# A minibinder for Imm1, swap by swap

A tryptophan on one of its strands is the landmark of the site studied here on Imm1, an immunity protein from Streptosporangiaceae. Tyrosine, valine and leucine lie nearby, and a histidine-bearing helix flanks them. All structures and effects on binding described here were computed, and none was measured in a laboratory.

The target sequence, possibly one domain of the protein: MVSVETLMLRVGTDNRWSYRHAMSQQRRGESPDAAARRVSGVTAADEDTVVHSTSWRYEPDGKVVLTYAVCPDPAPWLPAVEVPVLEIARGEAPATPSPDHIALANVVAHAVRHLAFLMAEDPVVARALARHPGLAPALEPTGAPA

The starting binder, 65 residues forming three helices: SNNVYFFKYLLKYYKKTMSPEEFKEFLEKIKKALIDILKNLDDEDYEPTKEMFRKQLEMVEEFLQ

Folding the sequences together gives this model.
Amino acid sequence: MVSVETLMLRVGTDNRWSYRHAMSQQRRGESPDAAARRVSGVTAADEDTVVHSTSWRYEPDGKVVLTYAVCPDPAPWLPAVEVPVLEIARGEAPATPSPDHIALANVVAHAVRHLAFLMAEDPVVARALARHPGLAPALEPTGAPA
Amino acid sequence: SNNVYFFKYLLKYYKKTMSPEEFKEFLEKIKKALIDILKNLDDEDYEPTKEMFRKQLEMVEEFLQ
């Protein structure tokens, strides 16, 4: 069984990230990408929102969770959870069997780093992110070890 | 897709920051999980997801060589 977890990301004027979280099972005949769009509420007509897989976890009961970044948040009027930006530390993995705000913050930090990587490597993602003021500057320090 | 490239980036990062023994143990855990996932996702509707996992398994096996 596959569940799709979506992180709807936004960044404030103080360069702090926040997110909304949603999860649902992948439906029969539905691709994981289509499930992520459905769960996060991104329409097919929305060409400016990045919807991209970032990580996965395998739970002891055999459940697979696919995590997607959705950026910018398609519903910015809804309340979001603020989280500090974390660097990926040695031995830290996104996804734990018993998530708390720290474990979820690591999944979010990983998703933000993945978006920064994509901005540098994928011209389509870079163009989409550039249409939203504040996103590219917020990602540049995260993705630039080189 | 770009997931394959980012996964490779993460494996290179962990190779630099872990001891060789810790990295090998980490890779063996990931390999076991990927094999189990591929066995248990036997529904045709999961084929795009299975293909992503097959590519990640190939990378893990390359790093274990």

Each trial applied one or more swaps to the running best and was compared with it. Swaps always refer to binder positions.

## The binder's central loop and third helix

Trial 1, D45G, removed a loop side chain that lay against the target's Arg28. Predicted binding was about the same, so the starting design stayed. The glycine only grazed target Arg28 and Gly29, suggesting that the aspartate contributed little at this stage.

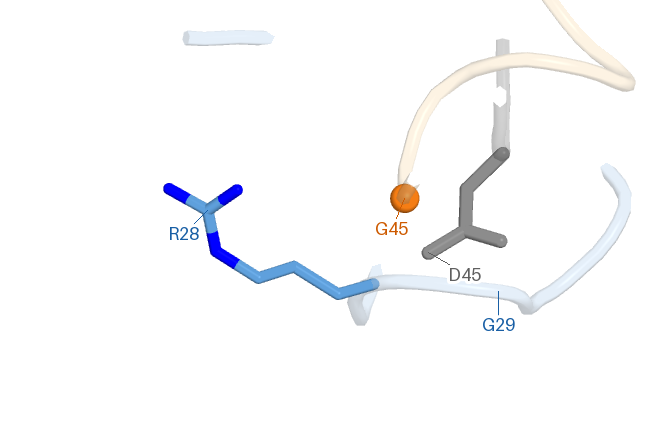
D45G beside target Arg28 and Gly29, with the old side chain gray, the new one orange and target residues blue. Dashes in these pictures mark polar contacts in a single prediction; the text counts only contacts that most of the models share.

In trial 2, P48E replaced a helix 3 proline that had no lasting contact with the target. The variant was predicted to bind more tightly and became the running best. The glutamate merely brushed target Ser31 and Pro32, while binder Thr49 lost contact with target Leu66. These contacts do not explain the gain, though glutamate may have suited the helix better.

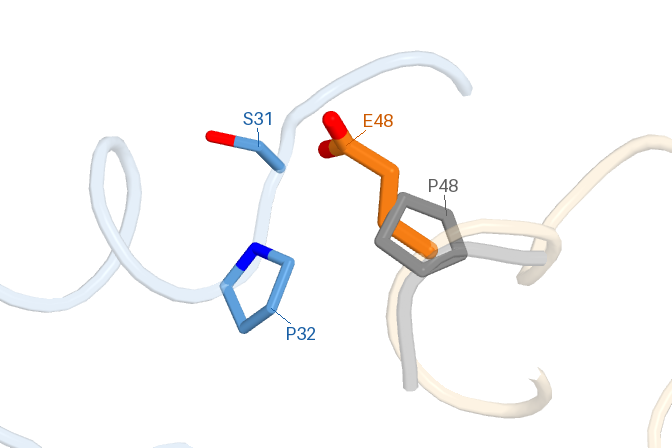
P48E with target Ser31 and Pro32.

## The amino terminus and the first two helices

Binder Asn3 rested against target Ser53 and hydrogen-bonded to it before trial 3, N3D. The swap was computed to be neutral and was not kept. Aspartate, similar in shape, preserved both interactions. Binder Asn40 lost its hydrogen bond to target Tyr58, and binder Glu48 settled against target Pro32.

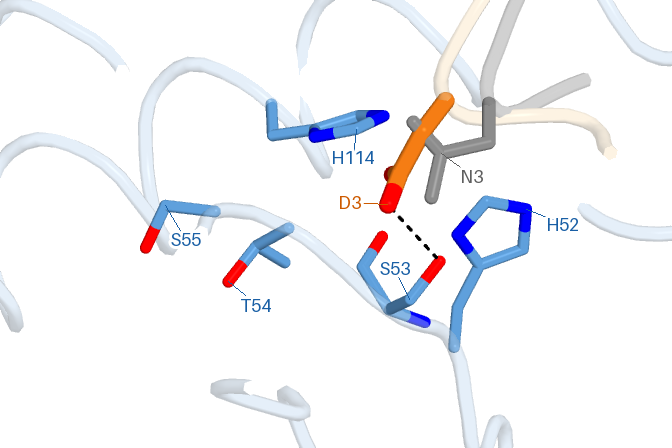
N3D among target His52, Ser53, Thr54, Ser55 and His114.

Trial 4, I37S, shrank a helix 2 residue that had nestled among target Trp56, Tyr58 and Val64. It was predicted to stabilize the complex and was carried forward. The serine hardly reached those residues, and hydrogen bonds from binder Asn2 and Thr49 disappeared. However, binder Ser1 now lay against target His52 and hydrogen-bonded to target Asp33 and the backbone of Ser53. Less bulk may have let the binder settle so that its terminus could anchor.

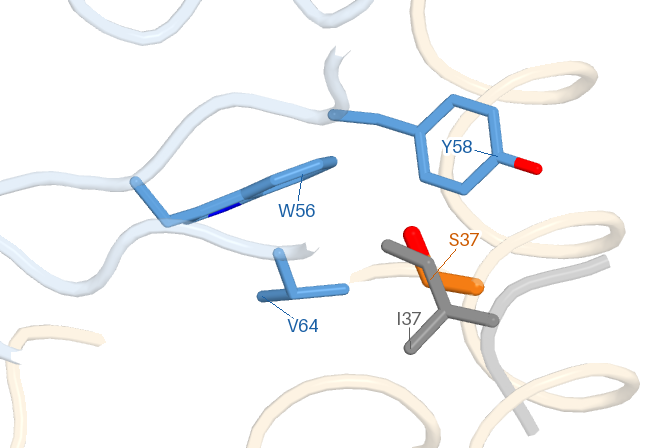
I37S facing target Trp56, Tyr58 and Val64.

Trial 5 combined F6T/L10K in helix 1. Binder Phe6 had pressed against target His110, Arg113, His114 and Phe117, while Leu10 skimmed His110. The pair was predicted to diminish binding greatly and was dropped. The binder shifted and lost its Ser1 anchor. Its Thr6 moved to target Ser53, Thr54 and Trp56, and its Lys10 hydrogen-bonded to target His110 and His114. Losing the aromatic ring was a plausible cause, but the swaps were not separated.

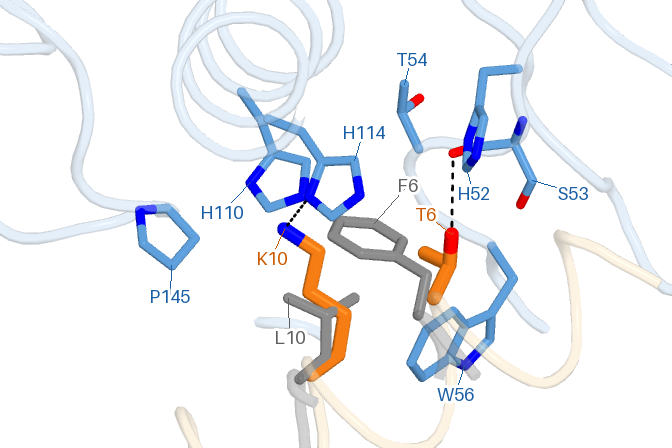
F6T/L10K near target Ser53, Trp56, His110 and His114, with the old binder laid onto the new pose.

In trial 6, N2T changed an asparagine that lightly touched target His52 and Ser53. Weaker binding was predicted, and the running best stood. The threonine hydrogen-bonded to target His52 and met Leu118, but binder Ser1 let go, apparently a poor exchange.

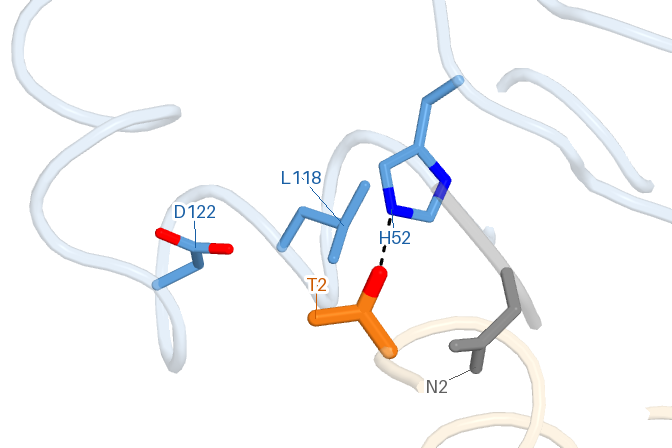
N2T near target His52, Leu118 and Asp122, with the old binder laid onto the new pose.

## The third helix against the target's strands

Binder Met52 made glancing contact with target Ser53 and Leu66 before trial 7, M52V. This swap was computed to be unfavorable and was discarded. Valine made no consistent target contact, and the Ser1 anchor vanished, although binder Asn2 regained a hydrogen bond to target Asp122. The short, branched side chain may have lacked the reach or suited the helix less well.

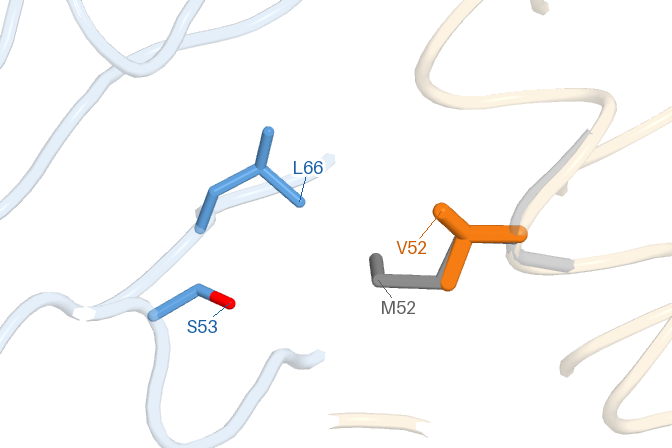
M52V with target Ser53 and Leu66.

Trial 8, F53Y, added a hydroxyl to a ring seated among target Trp56, Val64 and Leu66. It was predicted to destabilize the complex severely and was rejected. The variant could not be placed with confidence, so its contacts remained unknown. Perhaps this nonpolar patch offered the hydroxyl neither room nor a partner.

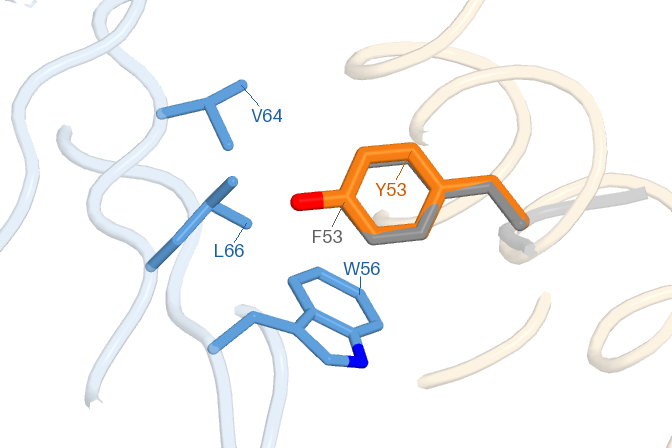
F53Y by target Trp56, Val64 and Leu66, with the variant laid onto the earlier design's pose.

## The terminus and the face toward the target's His110

Trial 9, N2D, revisited the asparagine beside target His52 and Ser53. Predicted binding barely moved, and the swap was not adopted. Aspartate kept the same light contacts, so shape seemed to matter more here than charge.

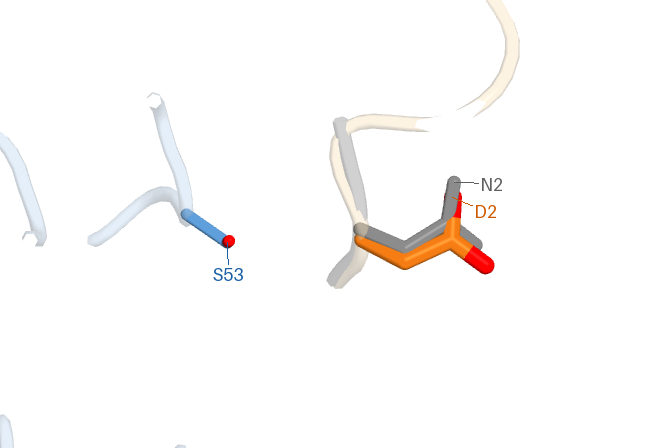
N2D beside target Ser53.

In trial 10, L10Y enlarged the leucine that skimmed target His110. The variant was predicted to bind much more weakly and was set aside. Tyrosine leaned on target Ala93 and His110, but the Ser1 anchor was lost. The ring may have nudged helix 1 out of position.

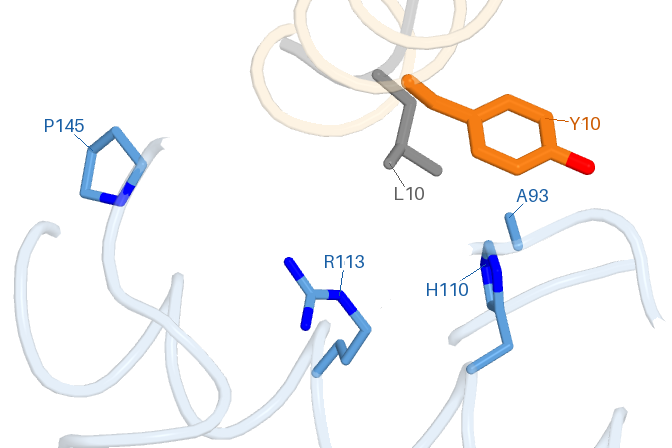
L10Y among target Ala93, His110, Arg113 and Pro145.

Trial 11 paired Y13R/F26L. Binder Tyr13 had rested on target Pro145, while Phe26 had no regular partner on the target. Together the swaps were predicted to boost binding, giving a new running best. Binder Arg13 formed a salt bridge with target Glu92, and Leu26 just reached target Thr96. The charge pair was an appealing explanation, but neither swap was tested alone.

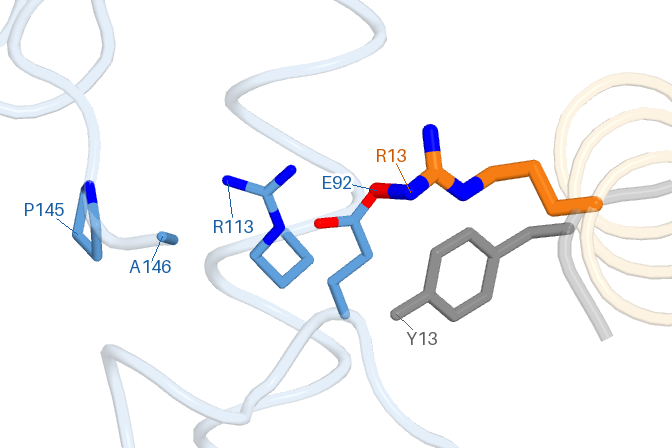
Y13R with target Glu92, Arg113, Pro145 and Ala146.

## Contacts around the central patch

Binder Thr49 lay against target Leu66 in the running best when trial 12, T49V, replaced its hydroxyl with a methyl. The swap was computed to be strongly unfavorable and was not kept. Valine touched target Leu66 and Pro32, while binder Ser1 lost its hydrogen bond to the backbone of target Ser53. Such small changes did not readily explain so large a penalty.

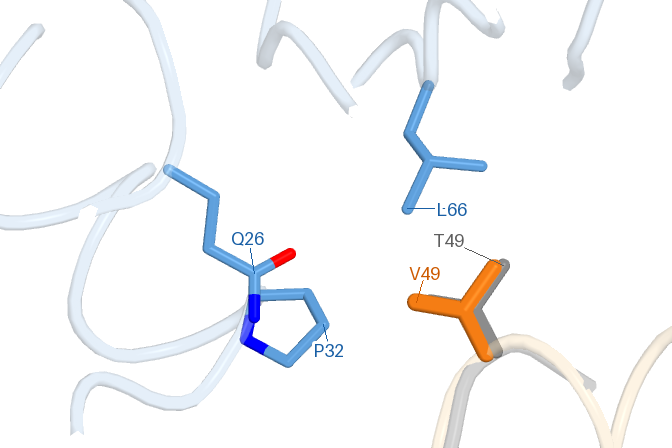
T49V near target Gln26, Pro32 and Leu66.

Trial 13, L10A/R13H, altered both the leucine near target His110 and the arginine paired with target Glu92. Far weaker binding was predicted, so the running best remained. Neither new residue held a target contact, and binder Ser1 released target Asp33 and His52. Shorter and usually uncharged, histidine was probably a poor substitute in the salt bridge, though the alanine may also have contributed.

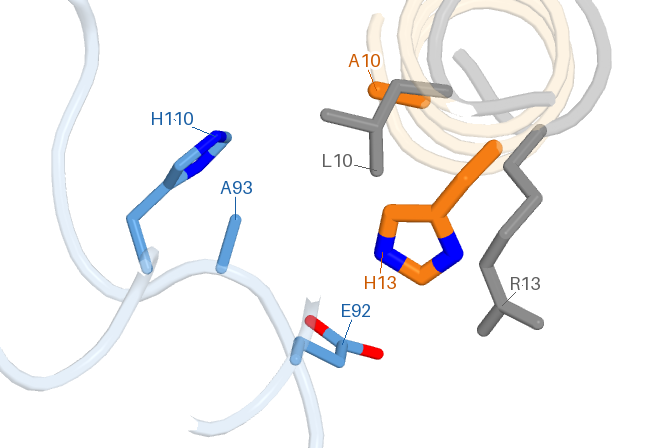
L10A/R13H with target Glu92, Ala93 and His110.

Trial 14 introduced N2M/D36E. Binder Asn2 had grazed target His52 and Ser53, and Asp36 had lain against target Tyr58. The combination was predicted to destabilize the complex markedly and was discarded. The glutamate stayed on Tyr58, but the methionine reached target Leu118 and Glu121, and binder Ser1 again left target Asp33 and His52.

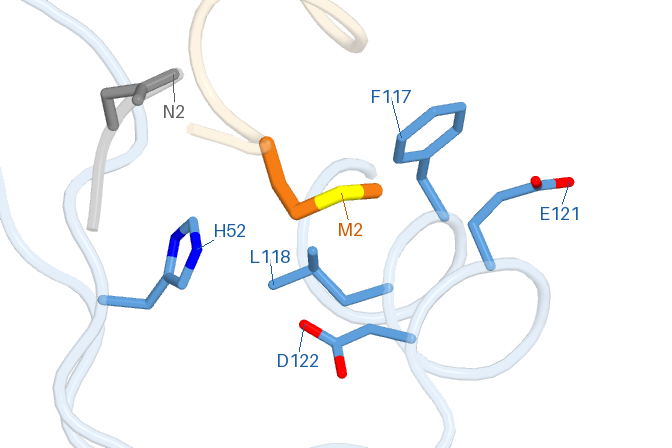
N2M near target His52, Phe117, Leu118, Glu121 and Asp122, with the old binder laid onto the new pose.

Trial 15 applied D36E alone, lengthening the aspartate beside target Tyr58. It was computed to be roughly neutral and was not carried forward. The Tyr58 contact persisted, although binder Asp43 lost a salt bridge with target Arg28. This pointed to N2M as the main liability in trial 14. Like threonine, methionine may have drawn the terminus toward target Leu118 at the expense of Ser1.

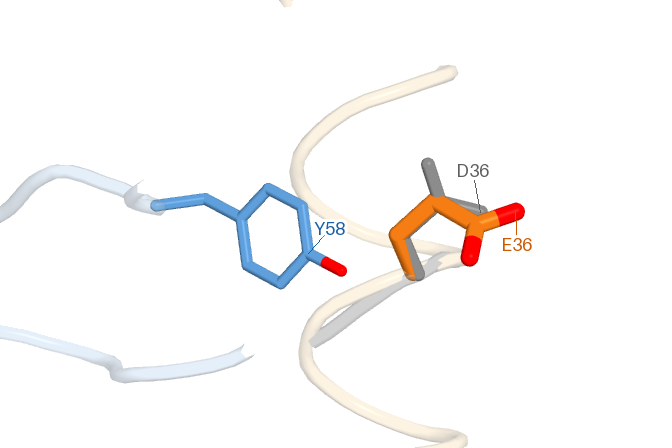
D36E beside target Tyr58.

In trial 16, N3V/A33T changed an asparagine that hydrogen-bonded to target Ser53 and touched Thr54, along with an alanine against target Trp56. The pair was predicted to diminish binding sharply and was dropped. Valine touched Ser53 without the hydrogen bond, threonine stayed on Trp56, and binder Asn2 took over target His52 from Ser1. Lost polarity or crowding of the tryptophan could have been responsible.

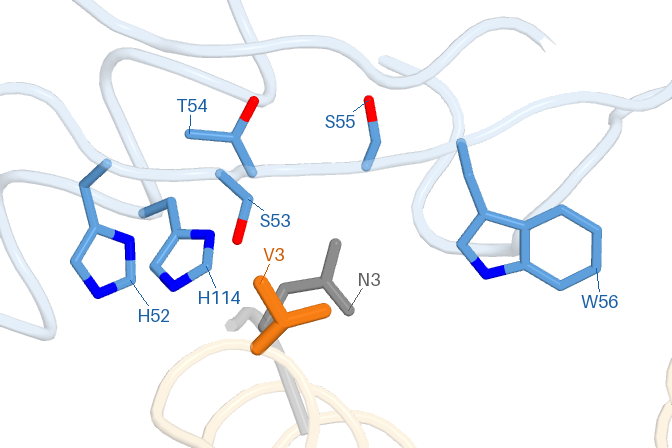
N3V among target His52, Ser53, Thr54, Ser55, Trp56 and His114.

Trial 17 combined S1E/N40Y. Binder Ser1 had held target Asp33, His52 and Ser53, while Asn40 had hydrogen-bonded to target Tyr58. This variant was predicted to bind far more weakly and was rejected. The glutamate found no stable partner, and the tyrosine lay against target Tyr58 and Gly62 without the hydrogen bond. Repulsion between the glutamate and target Asp33 was plausible, but its share of the loss was not isolated.

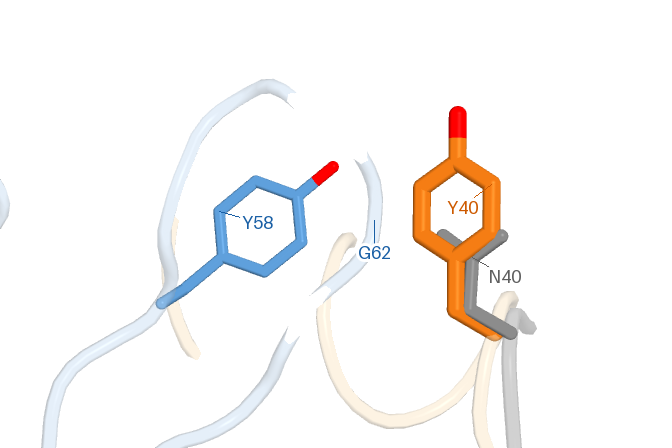
N40Y with target Tyr58 and Gly62.

## What Imm1 wants from a binder

The overall best design came from trial 11 and carried Y13R/F26L/I37S/P48E. It had a confidently modelled interface and was predicted to bind far more tightly than the start.

Its sequence: SNNVYFFKYLLKRYKKTMSPEEFKELLEKIKKALIDSLKNLDDEDYEETKEMFRKQLEMVEEFLQ

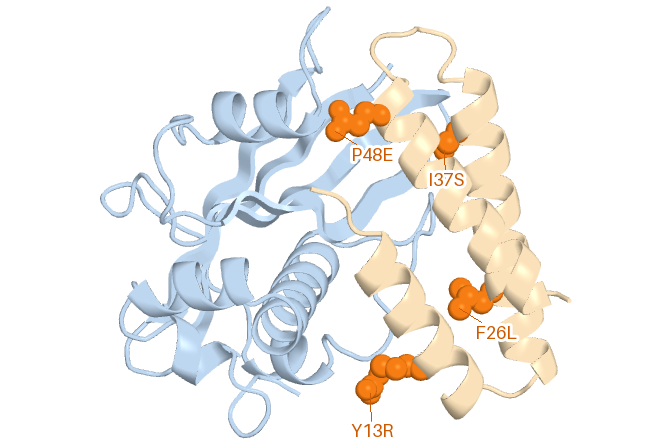
The final complex, with the target pale blue, the binder pale orange and side chains differing from the start as orange spheres.

The predictions favor nonpolar cover for target Trp56, Val64 and Leu66, centered on binder Phe53. Binder Ala33 and Leu34 flank the tryptophan, and binder Gln56 hydrogen-bonds to it. More bulk is not always preferred, since serine outperformed isoleucine at binder position 37.

At the terminus, the predictions favor Ser1 bonded to target Asp33 and Ser53, an anchor weakened or lost in most unfavorable variants, followed by asparagine or aspartate at positions 2 and 3. The favored helix 1 sets Phe6 against the target's histidine-bearing helix, keeps Leu10 and offers Arg13 to target Glu92, although the evidence for Phe6 and Arg13 came from paired swaps. Binder position 36 accepts either acid, and glutamate is favored over proline at 48.

The predictions argue against tyrosine at binder positions 10 and 53, valine at 49 and 52, and threonine or probably methionine at 2. Several of these made new contacts, but apparently at the cost of the terminal anchor.